# Editing a nanobody against a SpoVT-AbrB domain protein

The nanobody covers a surface that mixes acidic and nonpolar side chains, spread over a helix, the strands beside it and nearby loops of a SpoVT-AbrB domain-containing protein from Bacillaceae.

Target sequence: MWEKYKCKDFSKTGNVTLPNQWRKQFGLVPGRQAEICYDEEAIVIKKPEQNSTNNKRYISEKGAIHIPKEIRDISGIQPHQEFCLFVDEQDKCFILKVV

Starting nanobody: QVQLVESGGGLVQPGGSLRLSCAASGSIFVLKLMGWYRQAPGEQRESVASMNSKGLTFYADSVKGRFTISRDNAKNTVALQMNSLKPEDTAVYYCHAITIERRRLLKYWGQGTQVTVSS

Predicted complex (target, then binder):
């Protein structure tokens, strides 16, 4: 079950800062890669599956990750548009939904 | 598994119009993104226009106001109306589609159709 963390405006650069509280638990710390995919009308950010061909991006020193343009286009998330970040502790992933 | 079939290319004079069409087969689901790329001789392939399954459109700056993308989600077809064509629009135009299968992003390309804008 997804727990809502925070809603905010989407950046023009396509980056999202991940909540610090769960980064270590999810294996999503600065310098590591996260896998970004789209499922159930939401963007999913999680630890990369072995042998996955999905988009992967490095997590910045500030805990931010770039959302690939293809994923932004499919989801319809646009700069300055409000989205909500959810945390799934059971599946160890972050979820982005456009409001 | 998805196959894209393009049509509508050709030779046209500057200021003229063309309509490109593309039909996708092999998917019972609405494709998440459909659109057009183009490649001129000696250049890299560039995005021209696309539309997601929710109707949101994206255009390259060089074609805004002249090109209009449309799609029929039920048929998985996409069209590009190209007006006020310029010699700089000369390129091979490729239909492109992206879909999602169990979180896996899958991309498809058509074989391309030539558009030539020349006096």
């Amino acid at each position: 079950m997804w727990e809502k963390y925070k809603c905010k405006d989407f950046s023009k650069t396509g980056n999202v800062t991940l909540p610090n509280q769960w980064r270590k638990q999810f294996g999503l710390v600065p310098g590591r890669q996260a896998e970004i995919c789209y499922d159930e009308e939401a963007i999913v950010i999680k630890k990369p599956e072995q042998n996955s061909t999905n988009n992967k991006r490095y997590i910045s020193e500030k805990g931010a990750i770039h959302i690939p343009k293809e994923i932004r286009d499919i989801s319809g998330i646009q700069p300055h548009q409000e989205f909500c970040l959810f945390v799934d502790e059971q599946d160890k992933c972050f979820i982005l939904k456009v409001v | 598994q998805v196959q894209l079939v393009e049509s509508g290319g050709g030779l046209v004079q500057p200021g003229g119009s063309l309509r490109l069409s593309c039909a996708a087969s092999g998917s019972i689901f609405v494709l998440k993104l459909m659109g057009w790329y183009r490649q001129a001789p000696g250049e890299q392939r560039e995005s021209v226009a696309s539309m997601n399954s929710k109707g949101l459109t994206f255009y390259a700056d060089s074609v805004k106001g002249r090109f209009t993308i449309s799609r029929d989600n039920a048929k998985n077809t996409v069209a590009l109306q190209m007006n006020s064509l310029k010699p700089e629009d000369t390129a091979v135009y490729y239909c492109h589609a992206i879909t999602i299968e169990r979180r896996r992003l899958l991309k498809y390309w058509g074989q391309g159709t030539q558009v030539t804008v020349s006096s």

Numbering runs sequentially along each chain and follows no antibody scheme. Initially, the nanobody's CDR1 (Lys32, Leu33) and CDR2 (Asn52, Lys54, Leu56, Phe58) gather around target Asp73 and Ile74 in the helix, with both lysines reaching target Glu41. CDR3 (Ile98, Ile100, Arg103, Leu105, Lys107) spans the helix, the strand around target Tyr38 and the loop at target Asn54.

All structures and outcomes are computed, and none is measured. Each mutant is built on and compared with the incumbent, the best design so far. Edits always refer to the binder.

## Lys32Gln/Leu33Met/Arg104Gln

This mutant is predicted to be beneficial. In CDR3, Arg104 only grazes the target loop, whereas Gln104 hydrogen-bonds to target Ser52 and the Thr53 backbone, plausibly because its shorter amide suits these polar groups. Met33 adds target Ile74 to the Asp73 contact that leucine makes. Gln32 stays against Ile74 but gives up the salt bridge to target Glu41. The edits share the credit, and all three are carried forward.

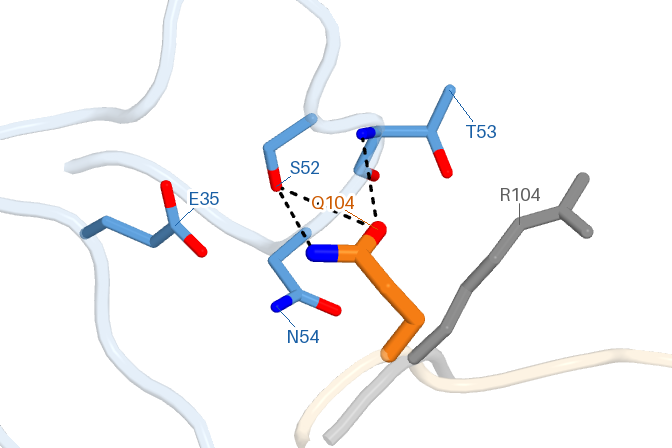
Arg104Gln near target Glu35, Ser52, Thr53 and Asn54, with the old side chain gray, the new one orange and target residues blue. In every panel, a dashed line is a polar contact in that particular model; the text counts only contacts that most of the models share.

## Asn52Glu/Gln104Arg/Leu105Tyr

Predicted affinity decreases sharply, and the model cannot place the binder reliably. Glu52 replaces an amide that hydrogen-bonds to the backbone of target Asp73, likely bringing two negative charges together. Arg104 undoes the recent glutamine edit, and Tyr105 adds bulk where the binder's main chain bonds to target Asn54.

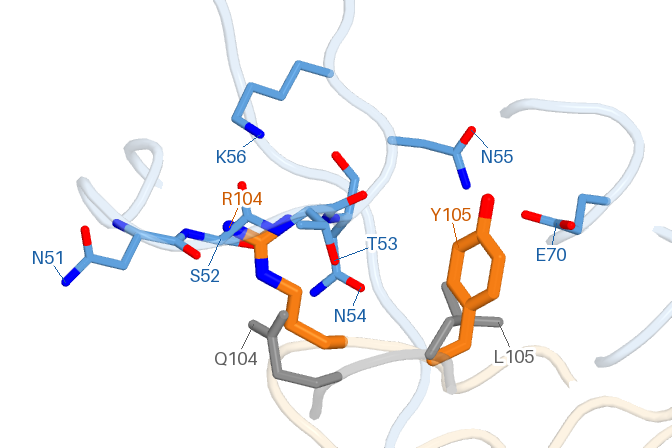
Leu105Tyr and Gln104Arg, laid onto the earlier pose, near target Ser52, Thr53, Asn54 and Glu70.

## Gln32His/Phe58His/Leu105Pro

These edits are expected to hurt substantially. Pro105 touches target Glu70 and Ile71 but loses the main-chain bond to Asn54, consistent with proline's lack of an amide hydrogen. His58 leaves target Asp73 for Gln78, and binder Asn52 and Lys54 lose their bonds to the helix backbone. His32 keeps the contact with target Ile74.

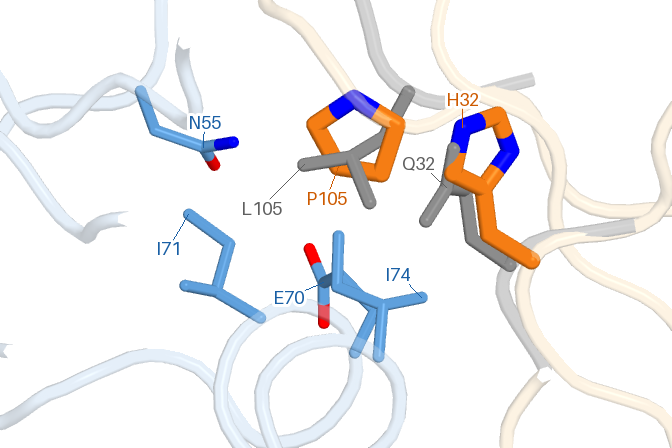
Leu105Pro and Gln32His near target Asn55, Glu70, Ile71 and Ile74, with the old binder laid onto the new pose.

## Gln32Phe/Leu56Phe/Arg103Gly

The result is expected to be a much weaker binder, with no dependable docking. In the incumbent, Arg103 lies along target Cys37 and Val44 and forms a salt bridge with Asp39, none of which glycine can do. The two phenylalanines may also crowd target Ile74 and Gly76.

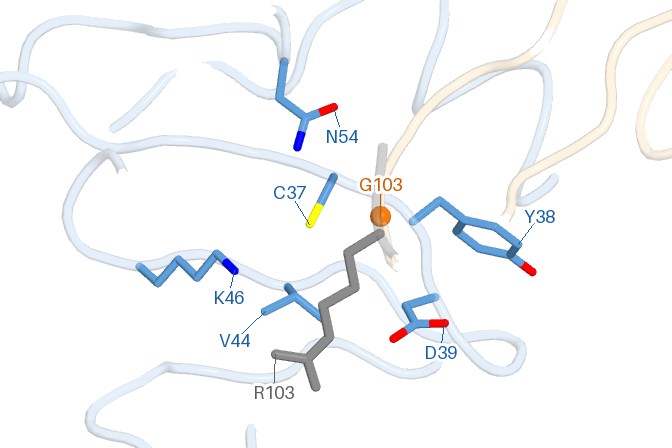
Arg103Gly beside target Cys37, Tyr38, Asp39 and Val44.

## Leu56Gly/Ile100Val/Arg103Gly

Predicted affinity is far lower. Gly103 keeps the main-chain bond to target Asn54 but loses the salt bridge and the packing against the strands, suggesting that the arginine side chain itself matters. Gly56 no longer reaches target Gly76, while Val100 still meets Tyr38. Binder Met33 and Phe58 also lose helix contacts.

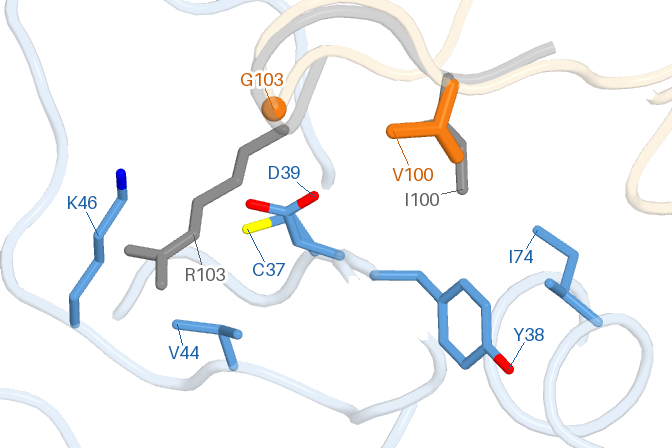
Arg103Gly and Ile100Val near target Cys37, Tyr38, Asp39, Val44 and Ile74.

## Asn52Lys/Arg103Ile/Lys107Ile

This combination is predicted to be strongly deleterious, and its placement is uncertain. The isoleucines remove the positive charges that pair with target Asp39 and Glu70. Lys52 adds a charge near target Asp73, but is probably too long to reproduce asparagine's backbone bond.

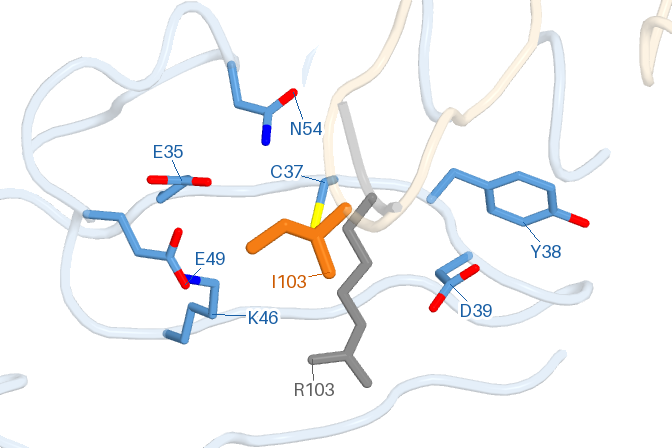
Arg103Ile near target Glu35, Cys37, Asp39 and Lys46.

## Asn52Val/Leu56Tyr/Phe58Tyr

Predicted affinity falls steeply, leaving no trustworthy complex. All three edits lie in CDR2, so this loop appears important in its own right. The valine side chain cannot hydrogen-bond to target Asp73, and the tyrosines add bulk where Leu56 and Phe58 meet target Gly76 and Asp73.

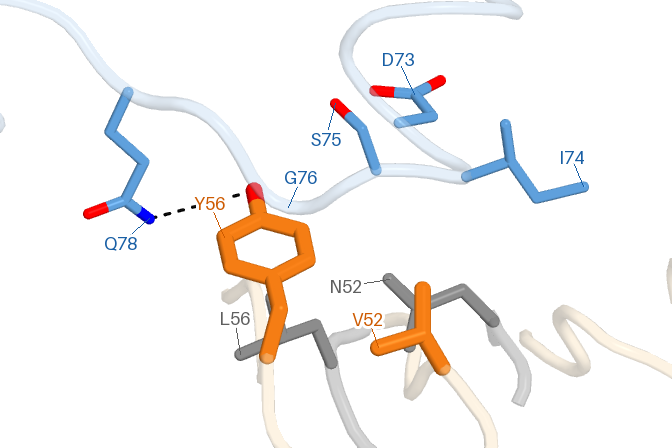
Asn52Val and Leu56Tyr near target Asp73, Ile74, Ser75, Gly76 and Gln78.

## Met33Phe/Phe58His/Gln104Thr

The mutant is expected to be a far weaker binder. Phe33 retains methionine's contacts with target Asp73 and Ile74, but the short Thr104 loses glutamine's hydrogen bonds and only brushes target Thr53. His58 again moves to target Gln78, and binder Asn52 again loses its bond to Asp73. This recurrence suggests that Phe58 helps seat CDR2.

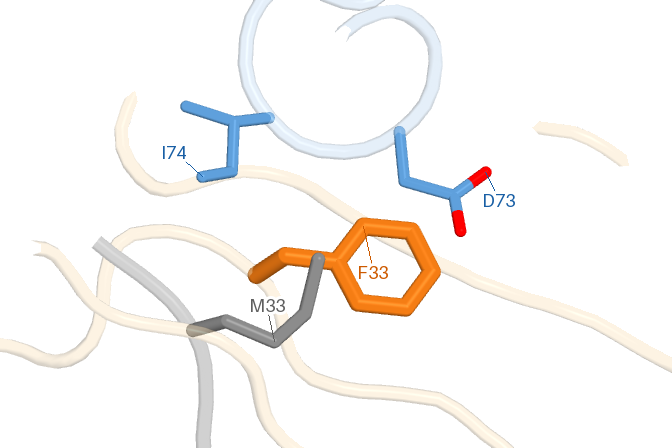
Met33Phe beside target Asp73 and Ile74.

## Leu56Gln/Ile100Phe/Leu105Gln

Predicted affinity increases. Ile100 contacts only target Tyr38, whereas Phe100 also reaches Cys37 and Ile71, apparently filling nonpolar space between strand and helix. Gln105 keeps the main-chain bond to target Asn54, adds one to Thr53, and hydrogen-bonds to Asn55 and Glu70, polar partners that a leucine side chain cannot satisfy. Gln56 gains a bond to the target Gly76 backbone. This mutant becomes the incumbent.

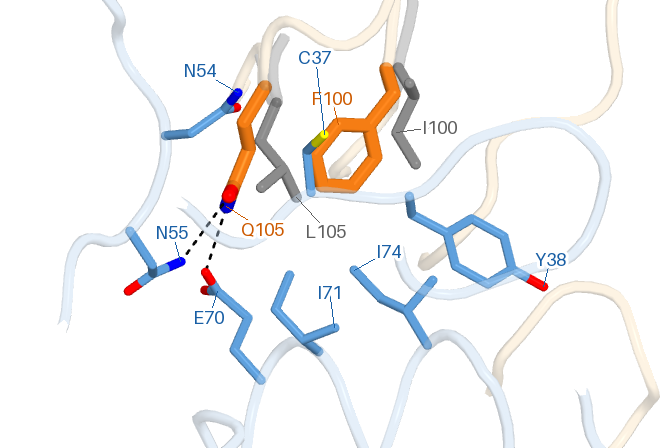
Leu105Gln and Ile100Phe near target Cys37, Tyr38, Asn55, Glu70 and Ile71.

## Ile98Phe/Phe100Ile/Gln104Asn

These edits are predicted to be neutral, although the binder shifts on the target. Ile100 gives up target Cys37 and Ile71 and meets Ile74, while Phe98 picks up Ile71, so one ring may partly stand in for the other. Asn104 loses glutamine's hydrogen bonds and binder Met33 leaves the helix, but binder Ser50 gains a bond to target Asp73. The incumbent stays.

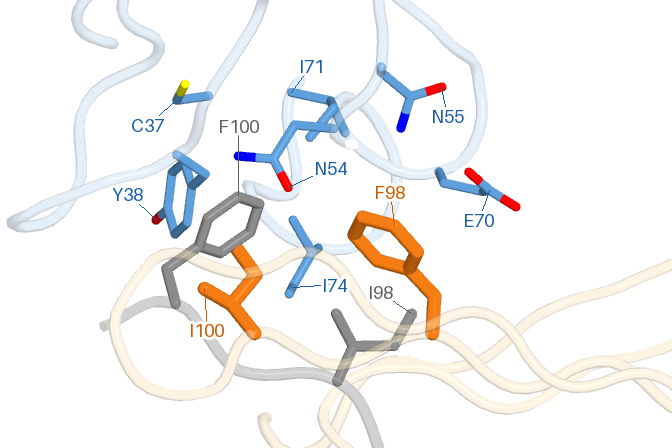
Phe100Ile and Ile98Phe near target Cys37, Tyr38, Glu70, Ile71 and Ile74.

## Gln32Arg/Gln105Thr/Lys107Arg

Predicted affinity is essentially unchanged. Arg32 restores the salt bridge to target Glu41, and Arg107 keeps the one to Glu70 while adding a bond to the Thr53 backbone. Thr105 preserves the main-chain bonds but trades target Asn55 and Glu70 for a hydrogen bond to Asn54. Gains and losses may cancel, and the edits are not kept.

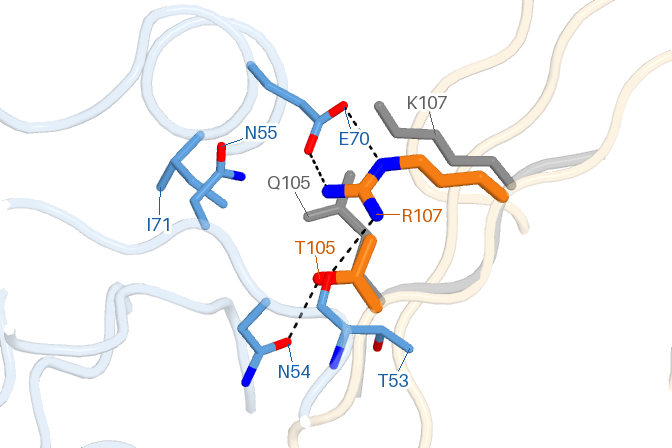
Gln105Thr and Lys107Arg near target Thr53, Asn54, Asn55 and Glu70.

## Asn52Asp/Ile98Pro/Gln104Asn

This set is expected to hurt severely, and no convincing binding mode emerges. Asp52 has asparagine's shape but lacks its hydrogen-bond donor and puts a negative charge beside target Asp73. Pro98 replaces a side chain resting against target Glu70 and Ile74 and may distort CDR3. Asn104, already seen in a neutral mutant, is the less likely cause.

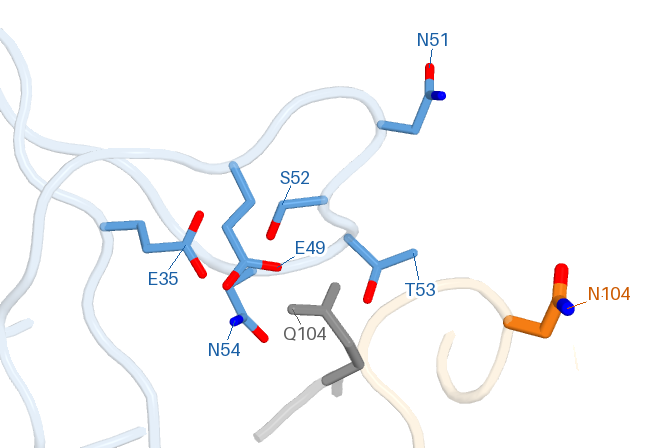
Gln104Asn, laid onto the earlier pose, near target Asn51, Ser52, Thr53 and Asn54.

## Gln32Val/Thr57Pro/Leu106Arg

The edits are expected to help, though the contacts do not show why. Val32 touches target Tyr38 and Ile74 as glutamine does, perhaps with a better nonpolar match. Neither residue at position 57 makes a lasting contact, Arg106 only skims target Thr53, and binder Gln56 loses its bond to Gly76. All three edits pass into the new incumbent.

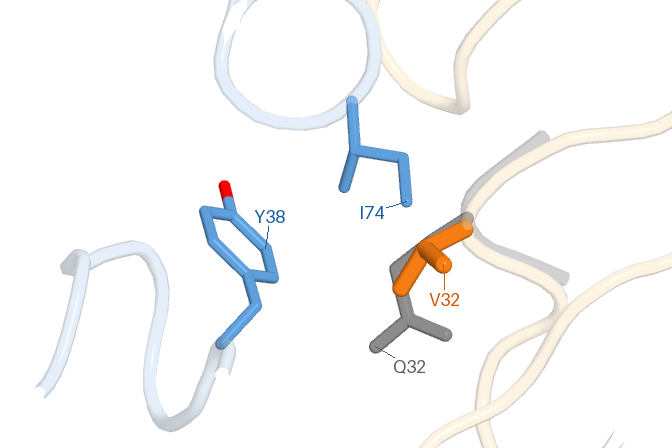
Gln32Val beside target Tyr38 and Ile74.

## Asn52Leu/Arg103Gly/Lys107Arg

Predicted affinity is much lower, and the docking is unresolved. The incumbent's Arg103 now pairs with both target Asp39 and Asp91, and glycine can reach neither. Leu52 lacks the amide that bonds to target Asp73. Arg107, tolerated in an earlier combination, probably matters less.

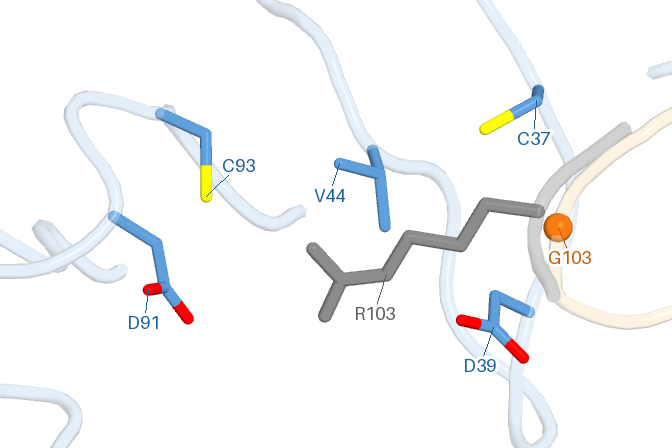
Arg103Gly near target Cys37, Asp39, Val44, Asp91 and Cys93.

## Asn52Val/Gln56Ser/Arg103Val

This mutant is predicted to be highly deleterious and has no well-defined position on the target. Val103 is nonpolar like arginine's stem, but short and uncharged, while Val52 again removes the donor to target Asp73. Ser56 replaces a glutamine that only lightly touches target Gly76 and Gln78.

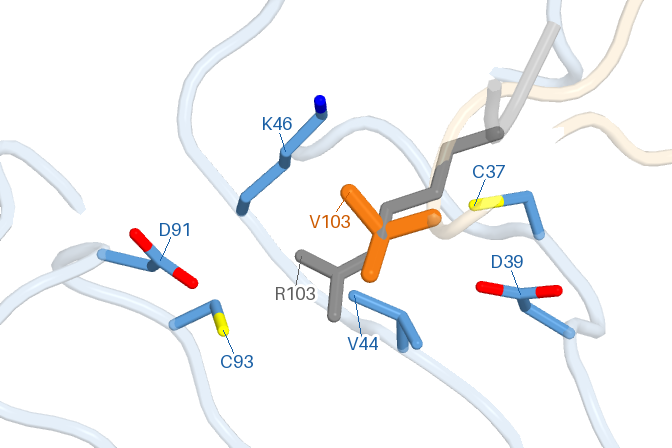
Arg103Val near target Cys37, Asp39, Val44 and Asp91.

## Gln56Pro/Phe58Pro/Arg103Asp

A large decrease in affinity is predicted, with no reliable complex. Asp103 reverses the charge facing target Asp39 and Asp91, probably turning attraction into repulsion. The prolines remove the ring that lies against target Asp73 and, flanking binder Pro57, could deform CDR2.

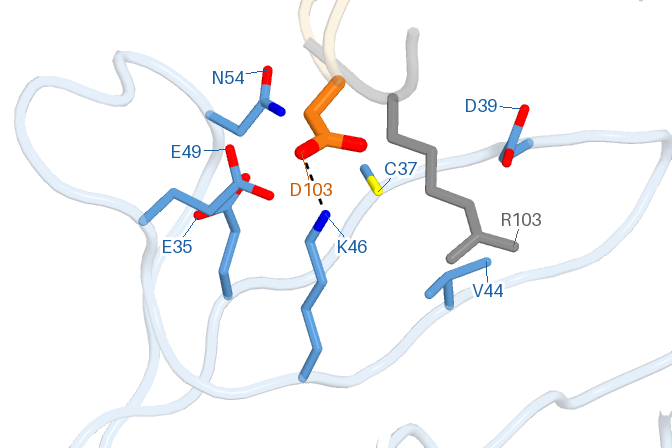
Arg103Asp near target Glu35, Cys37, Asp39, Val44 and Lys46.

## Asn52Ala/Phe58Met/Phe100Asn

The design is expected to be a much weaker binder. Ala52 still touches target Ile74 but loses the bond to Asp73, against which Met58 remains. Asn100 exchanges phenylalanine's packing for hydrogen bonds to target Asp39 and the Tyr38 backbone, while binder Gln104 and Gln105 lose bonds to target Thr53. The new polar contacts apparently do not repay these losses.

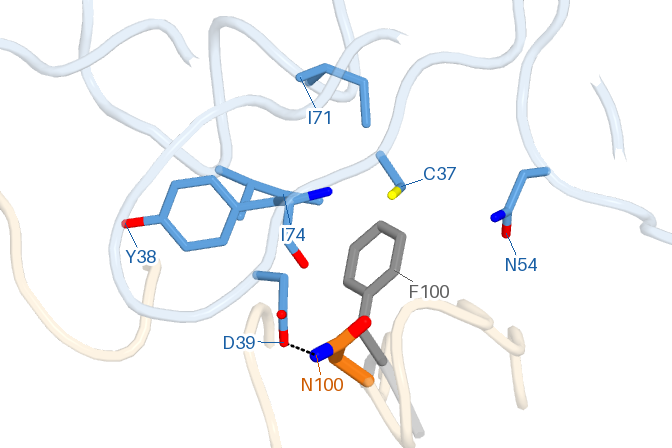
Phe100Asn near target Cys37, Tyr38, Asp39 and Ile71.

## What the target wants from a binder

The best design overall is the incumbent formed by Gln32Val/Thr57Pro/Leu106Arg. Relative to the start it carries Lys32Val/Leu33Met/Leu56Gln/Thr57Pro/Ile100Phe/Arg104Gln/Leu105Gln/Leu106Arg. Its predicted affinity is far higher, and its interface is modelled with confidence.

Final nanobody: QVQLVESGGGLVQPGGSLRLSCAASGSIFVLVMMGWYRQAPGEQRESVASMNSKGQPFYADSVKGRFTISRDNAKNTVALQMNSLKPEDTAVYYCHAITFERRQQRKYWGQGTQVTVSS

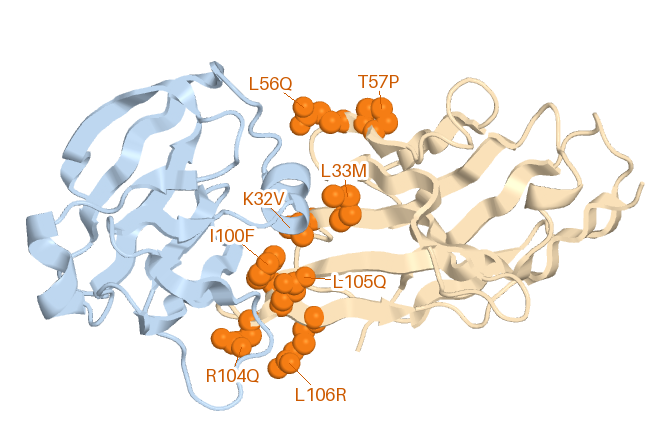
The final complex, with the target pale blue, the binder pale orange and side chains that differ from the start as orange spheres.

The predictions favor keeping three binder residues. Arg103 offers a long stem to target Cys37 and Val44 and a positive tip to Asp39 and Asp91. Asn52 supplies a small, neutral donor to the backbone of target Asp73, and Phe58 lays a ring against the same residue. Every mutant with a large predicted loss changes at least one of these, although no edit is tested alone.

Around them, the predictions favor nonpolar side chains at binder positions 32, 33, 98 and 100, covering target Ile74, Tyr38 and Cys37, with a ring at 100 or possibly 98. Glutamines at 104 and 105 suit the polar loop from target Ser52 to Asn55, and lysine or arginine at 107 complements target Glu70. The salt bridge to target Glu41 appears dispensable.

The predictions disfavor short, uncharged or acidic residues at binder position 103, any tested replacement at 52 or 58, and prolines at the CDR3 contact positions 98 and 105.